# A minibinder against an actinomycete phosphoglycerate mutase

The target was phosphoglycerate mutase from Actinomycetes. Its site combined a hydrophobic patch on helices with acidic and polar side chains around the edge, and the binder was a 63-residue miniprotein that faced it with two helices.

Target sequence: MIVWMRHGESTWNATGRFQGHTAHPPLTDRGRAQVEAVLPDLQRLELTEVVTSPAVRAHQSATIVAEALGLPLTVDDRLVEQGAGEALAAVVTRVDDFLSGREAAARPLVVSHGDTIAVAWFRLTGDDLPGPLGNAGLVSIP

Starting binder sequence: MLRGNFDSIPPSERELALFMFKRASRLFDRLIENGSDDPDDWARLRRRIDDARNAGVEVTIEL

On helix 1 of the starting binder, F19 lay against target L88, A118, V119, F122 and D128, while binder K22, R23 and R26 formed salt bridges to an acidic cluster of target D115, D127 and D128. Helix 2 reached toward target F18, Q82, L88 and D115. All structures and mutation effects described here came from computational prediction, and none was measured. Each step was made on the incumbent, the best design up to that point.

## Helix 1 across the hydrophobic patch

Step 1 combined E15→F, L16→F, M20→K and R23→Y, and predicted affinity was far lower. Binder E15 and L16 had rested on target F122, M20 had covered target L88 and A89, and R23 had paired with target D115 and D128. The mutant could not be placed reliably. Putting a charge by the hydrophobic patch while removing one from the acidic cluster was a plausible cause, though no mutation could be singled out.

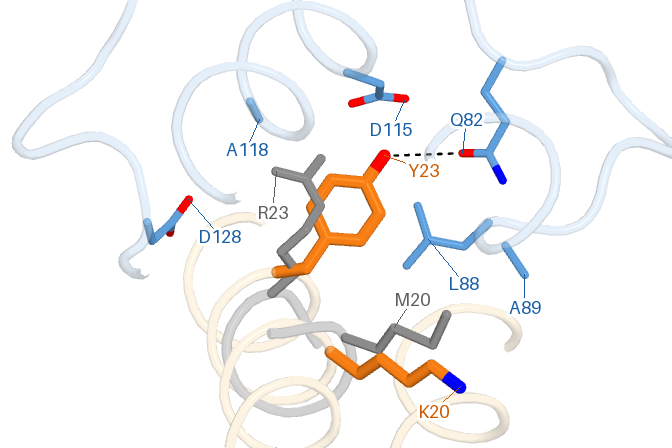
Binder R23→Y and M20→K, with old side chains gray and new ones orange, near target Q82, L88, A89, D115, A118 and D128 in blue. Dashes in these pictures mark polar contacts in a single prediction; the text goes by what most predictions agree on, which may be fewer bonds.

Step 2 made F19→T, M20→A, R23→H and D38→Y, which lowered predicted affinity. Binder D38 had only grazed target G16, whereas F19, M20 and R23 had been well engaged. No dependable binding arrangement emerged. Threonine offers much less hydrophobic surface than phenylalanine, and histidine is short and mostly neutral, so both packing and charge pairing may have suffered.

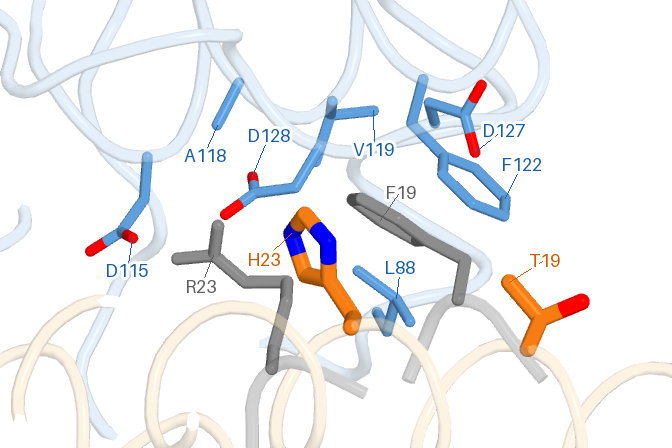
Binder F19→T and R23→H near target L88, D115, A118, V119, F122 and D128.

Step 3 tried R26→W alone, and predicted affinity was lower. The arginine had formed a salt bridge with target D128, but the tryptophan found no lasting partner, and binder M20 lost its contact with target A89. This acidic loop appeared to suit a positive charge better than aromatic bulk. The starting design remained the incumbent.

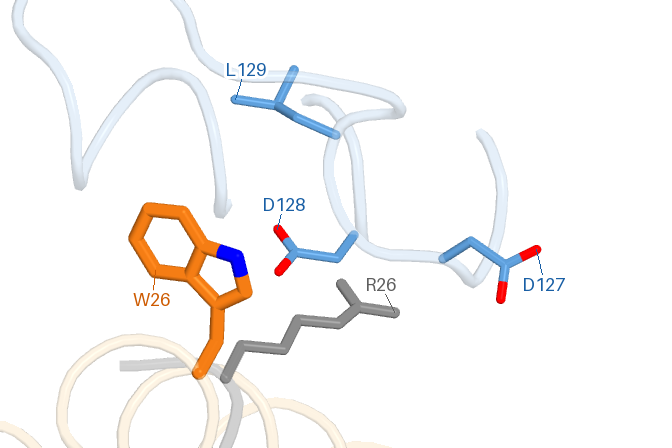
Binder R26→W beside target D127, D128 and L129.

## Helix 2 beside target Q82

Step 4 paired P10→R with D51→N and gave higher predicted affinity, so both were carried forward. Binder position 10, in a loop, had no stable target contact in either form. Binder D51 had hydrogen-bonded to target Q82 and to the backbone of L88, against which it also packed; N51 kept only the Q82 bond.

Elsewhere, binder L16 gained contact with target A89, and R23 with target A118 and D128, while binder M20, R47 and R48 lost interactions with target A89, G83 and D115, respectively. Removing a negative charge near an acidic surface may have helped, but the two mutations were not separated.

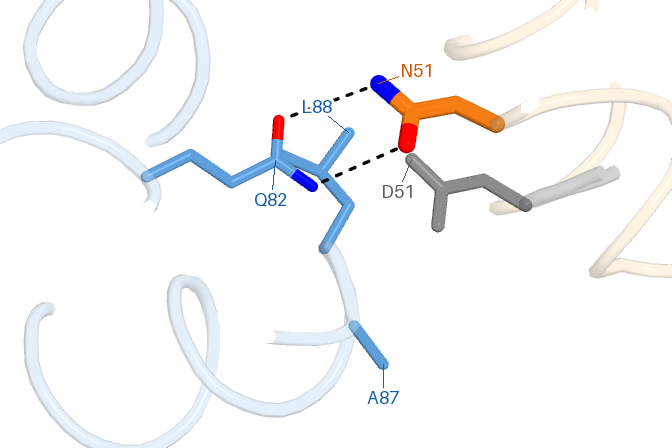
Binder D51→N near target Q82, A87 and L88.

## Helix 1 and the acidic cluster

Step 5 introduced L16→Y, F19→V, K22→R and R23→V, and predicted affinity fell far below the incumbent's. Binder L16 and F19 had covered the hydrophobic patch, K22 had paired with target D127, and R23 had bridged target D115 and D128. The new placement was too uncertain to read. Valine supplies neither an aromatic face nor a charge, which probably mattered at positions 19 and 23.

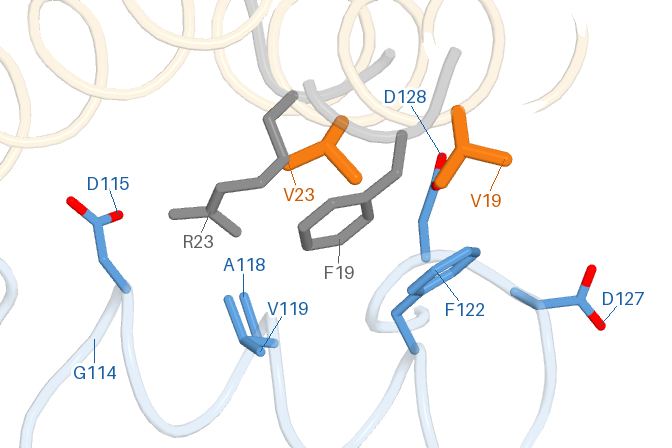
Binder F19→V and R23→V near target D115, A118, V119, F122 and D128.

Step 6 brought E15→K, L16→Y, R23→K and R26→A, with lower predicted affinity. The binder shifted: position 15 traded target F122 for a salt bridge to target D127, which binder K22 lost. Y16 kept target F122 but not A89, and K23 reached target D115 and L88 but not D128 or A118. A26 gave up the arginine's bonds to target D127, D128 and the L129 backbone, and binder N51 lost target Q82. New packing elsewhere apparently did not compensate for the looser hold on the acidic loop.

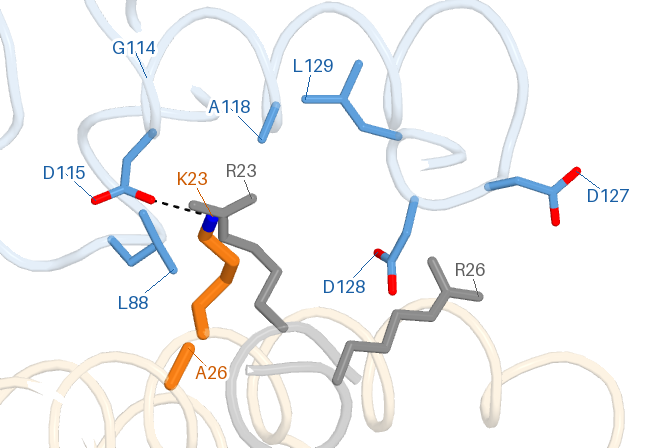
Binder R23→K and R26→A near target L88, D115, D127, D128 and L129.

Step 7 was the single mutation R30→I, and it lowered predicted affinity. Binder R30 had only brushed target P132, and I30 made no consistent contact. So small a change in contacts did not explain the result.

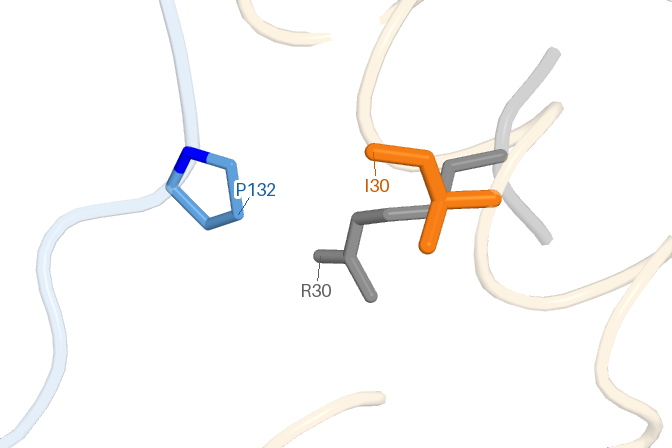
Binder R30→I beside target P132.

## The two ends of helix 2

In step 8, A55→L raised predicted affinity and joined the incumbent. The alanine had made no steady contact, whereas the leucine just reached target L88. Binder L16 also gained target L88, and binder R47 and R48 gained salt bridges to target E81 and D115, respectively, although binder E15 and L16 left target F122. Since the leucine's own contact was light, it may have acted by adjusting how the helices sat.

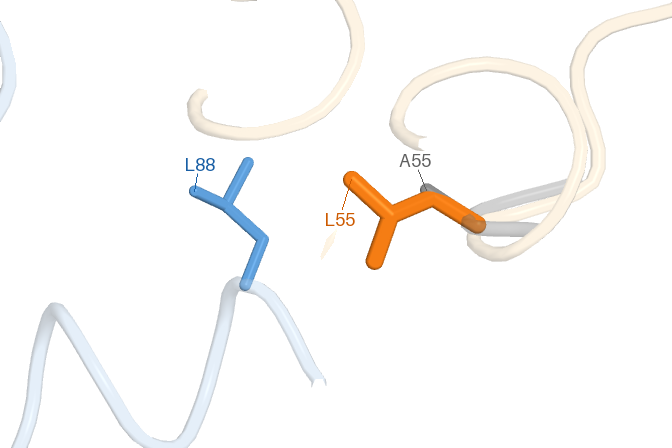
Binder A55→L beside target L88.

Step 9 combined D40→A and R47→Q, leaving predicted affinity about the same, and the pair was not kept. Binder D40 had skimmed target W12 and N13, while A40 had no regular partner. Binder R47's salt bridges to target E81 and D115 gave way to faint glutamine contacts with target Q82 and D115. Binder L16 exchanged target A89 for F122.

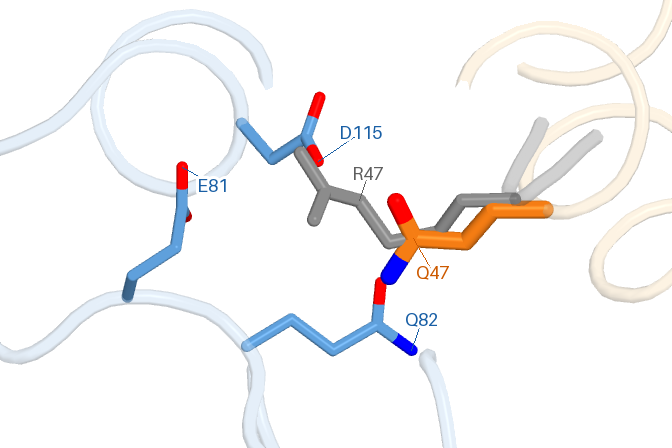
Binder R47→Q near target E81, Q82 and D115.

Step 10 made D40→A by itself; predicted affinity was higher, and this became the incumbent. The alanine again made no lasting contact. Binder L16 regained target F122, while the salt bridges from binder R47 to target E81 and from R48 to target D115 disappeared. Local contacts did not account for the gain, though shedding negative charge might have. By comparison, R47→Q seemed to have cancelled this benefit in step 9.

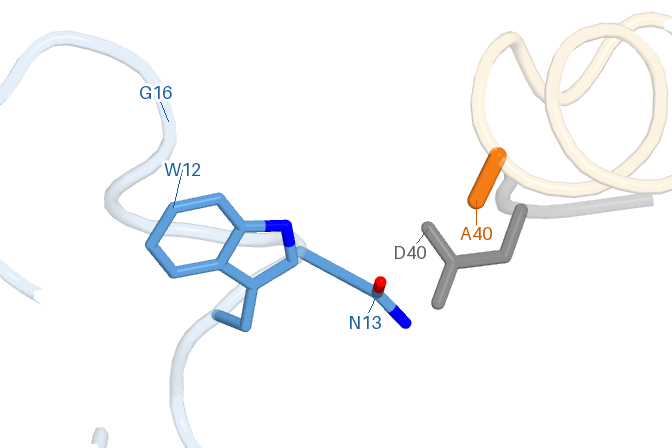
Binder D40→A near target W12, N13 and G16.

## The polar face around target Q82 and D115

Step 11 reverted two positions with A40→D and N51→D, and predicted affinity was far lower. Binder D40 lightly touched target W12 and G16. D51 preserved the hydrogen bond to target Q82 but lost the packing on target L88 that N51 had by then acquired. Binder R48 recovered its bridge to target D115, yet the added negative charges plausibly outweighed it.

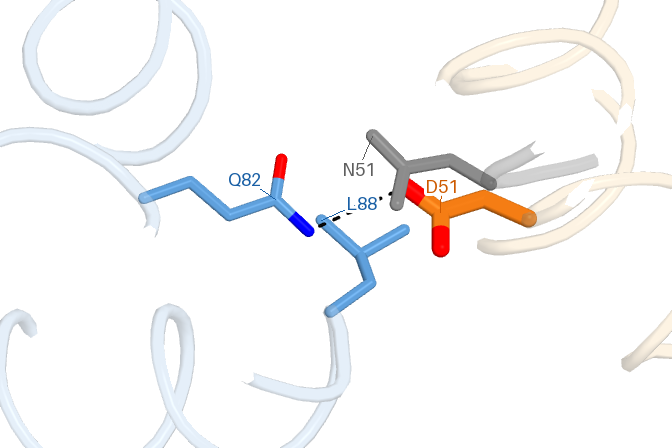
Binder N51→D beside target Q82 and L88.

Step 12 coupled K22→R with N51→D, and predicted affinity again came out far lower. Binder R22 lacked the lysine's salt bridge to target D127, and binder L16, R23 and R26 lost contacts with target V92, A118 and P130, respectively. D51 kept the asparagine's contacts with target Q82 and L88. Together, steps 11 and 12 cast suspicion on the charge at position 51, although N51→D was never tested alone.

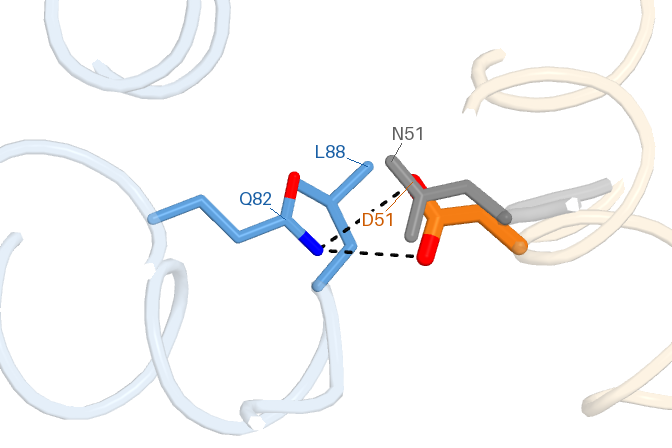
Binder N51→D with target Q82 and L88 alongside.

With R48→H in step 13, predicted affinity was essentially unchanged, and the incumbent stayed. Both side chains made only glancing contact with target D115, suggesting that binder position 48 contributed little in this arrangement.

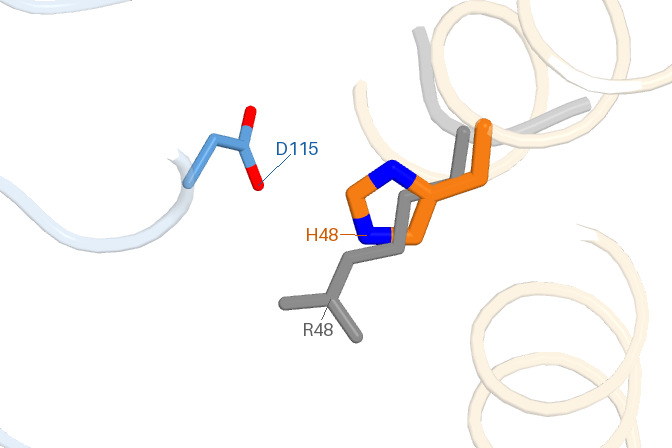
Binder R48→H beside target D115.

Step 14 joined R30→I to R47→Y, and predicted affinity was lower. Binder R30 now lay against target P132, which I30 scarcely reached. Y47 replaced a salt bridge to target D115 with packing on target F18 and Q82 and hydrogen bonds to the Q82 and G83 backbone, while binder N51 lost target L88. Because R30→I had already been unfavorable alone, the tyrosine's own effect remained unclear.

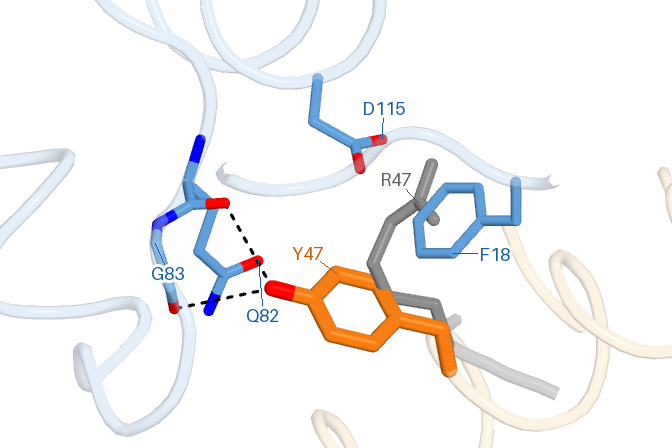
Binder R47→Y near target F18, Q82, G83 and D115.

## The flanks of both helices

Step 15 made I9→V, M20→A, K22→R and R44→K, giving higher predicted affinity, and all four were kept. Binder position 9 had no steady target contact before or after. A20 retained only a trace of the methionine's packing on target L88, which binder F19 now contacted. This time R22 preserved the salt bridge to target D127. Binder R44 had sat close to target R6, a like-charge approach absent with K44. Reduced repulsion or a better-seated F19 could have helped, but no mutation was isolated.

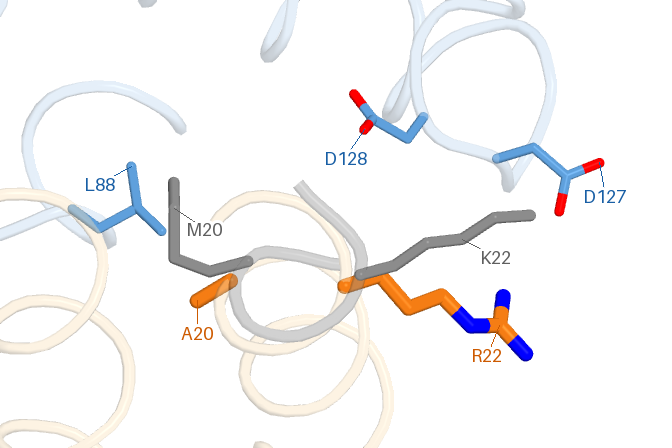
Binder K22→R and M20→A near target L88, D127 and D128.

Step 16 tested D50→R, which left predicted affinity about level and was not adopted. Neither side chain engaged the target steadily, and the result suggested that making the binder more positive was not sufficient in itself.

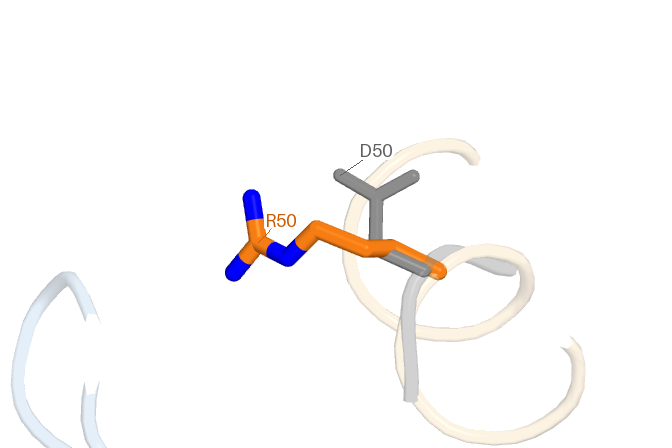
Binder D50→R, with no target residue close enough to be drawn.

## What the target wants from a binder

The best design came from step 15 and carried I9→V, P10→R, M20→A, K22→R, D40→A, R44→K, D51→N and A55→L. Its predicted affinity was far higher than the starting design's, and its interface was modelled with confidence.

Final binder sequence: MLRGNFDSVRPSERELALFAFRRASRLFDRLIENGSDDPADWAKLRRRIDNARNLGVEVTIEL

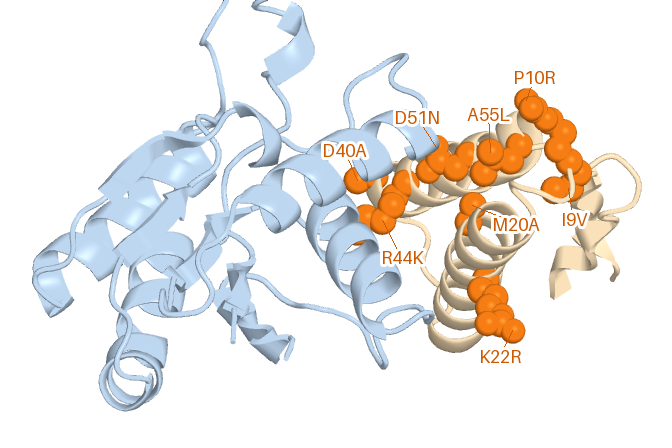
The whole final complex, with the target pale blue, the binder pale orange and side chains that differ from the start as orange spheres.

The predictions favored a hydrophobic center on helix 1, with binder L16 against target L88, A89, V92 and F122, and the aromatic F19 against target L88, A118, V119, F122 and D128. Beside it they favored long, positive side chains: binder position 22 paired with target D127, R23 with target D115 and D128, and R26 with target D128 and the L129 backbone, while R30 rested on target P132. Single mutations supported R26 and R30; the evidence for L16, F19 and R23 came from contacts and combined mutations.

On helix 2, the predictions favored a neutral amide at binder position 51 to hydrogen-bond with target Q82, leucine at 55 near target L88, and alanine over aspartate at 40. They disfavored designs that shrank binder F19, replaced the arginines at 23, 26 or 30, or returned aspartate to position 51.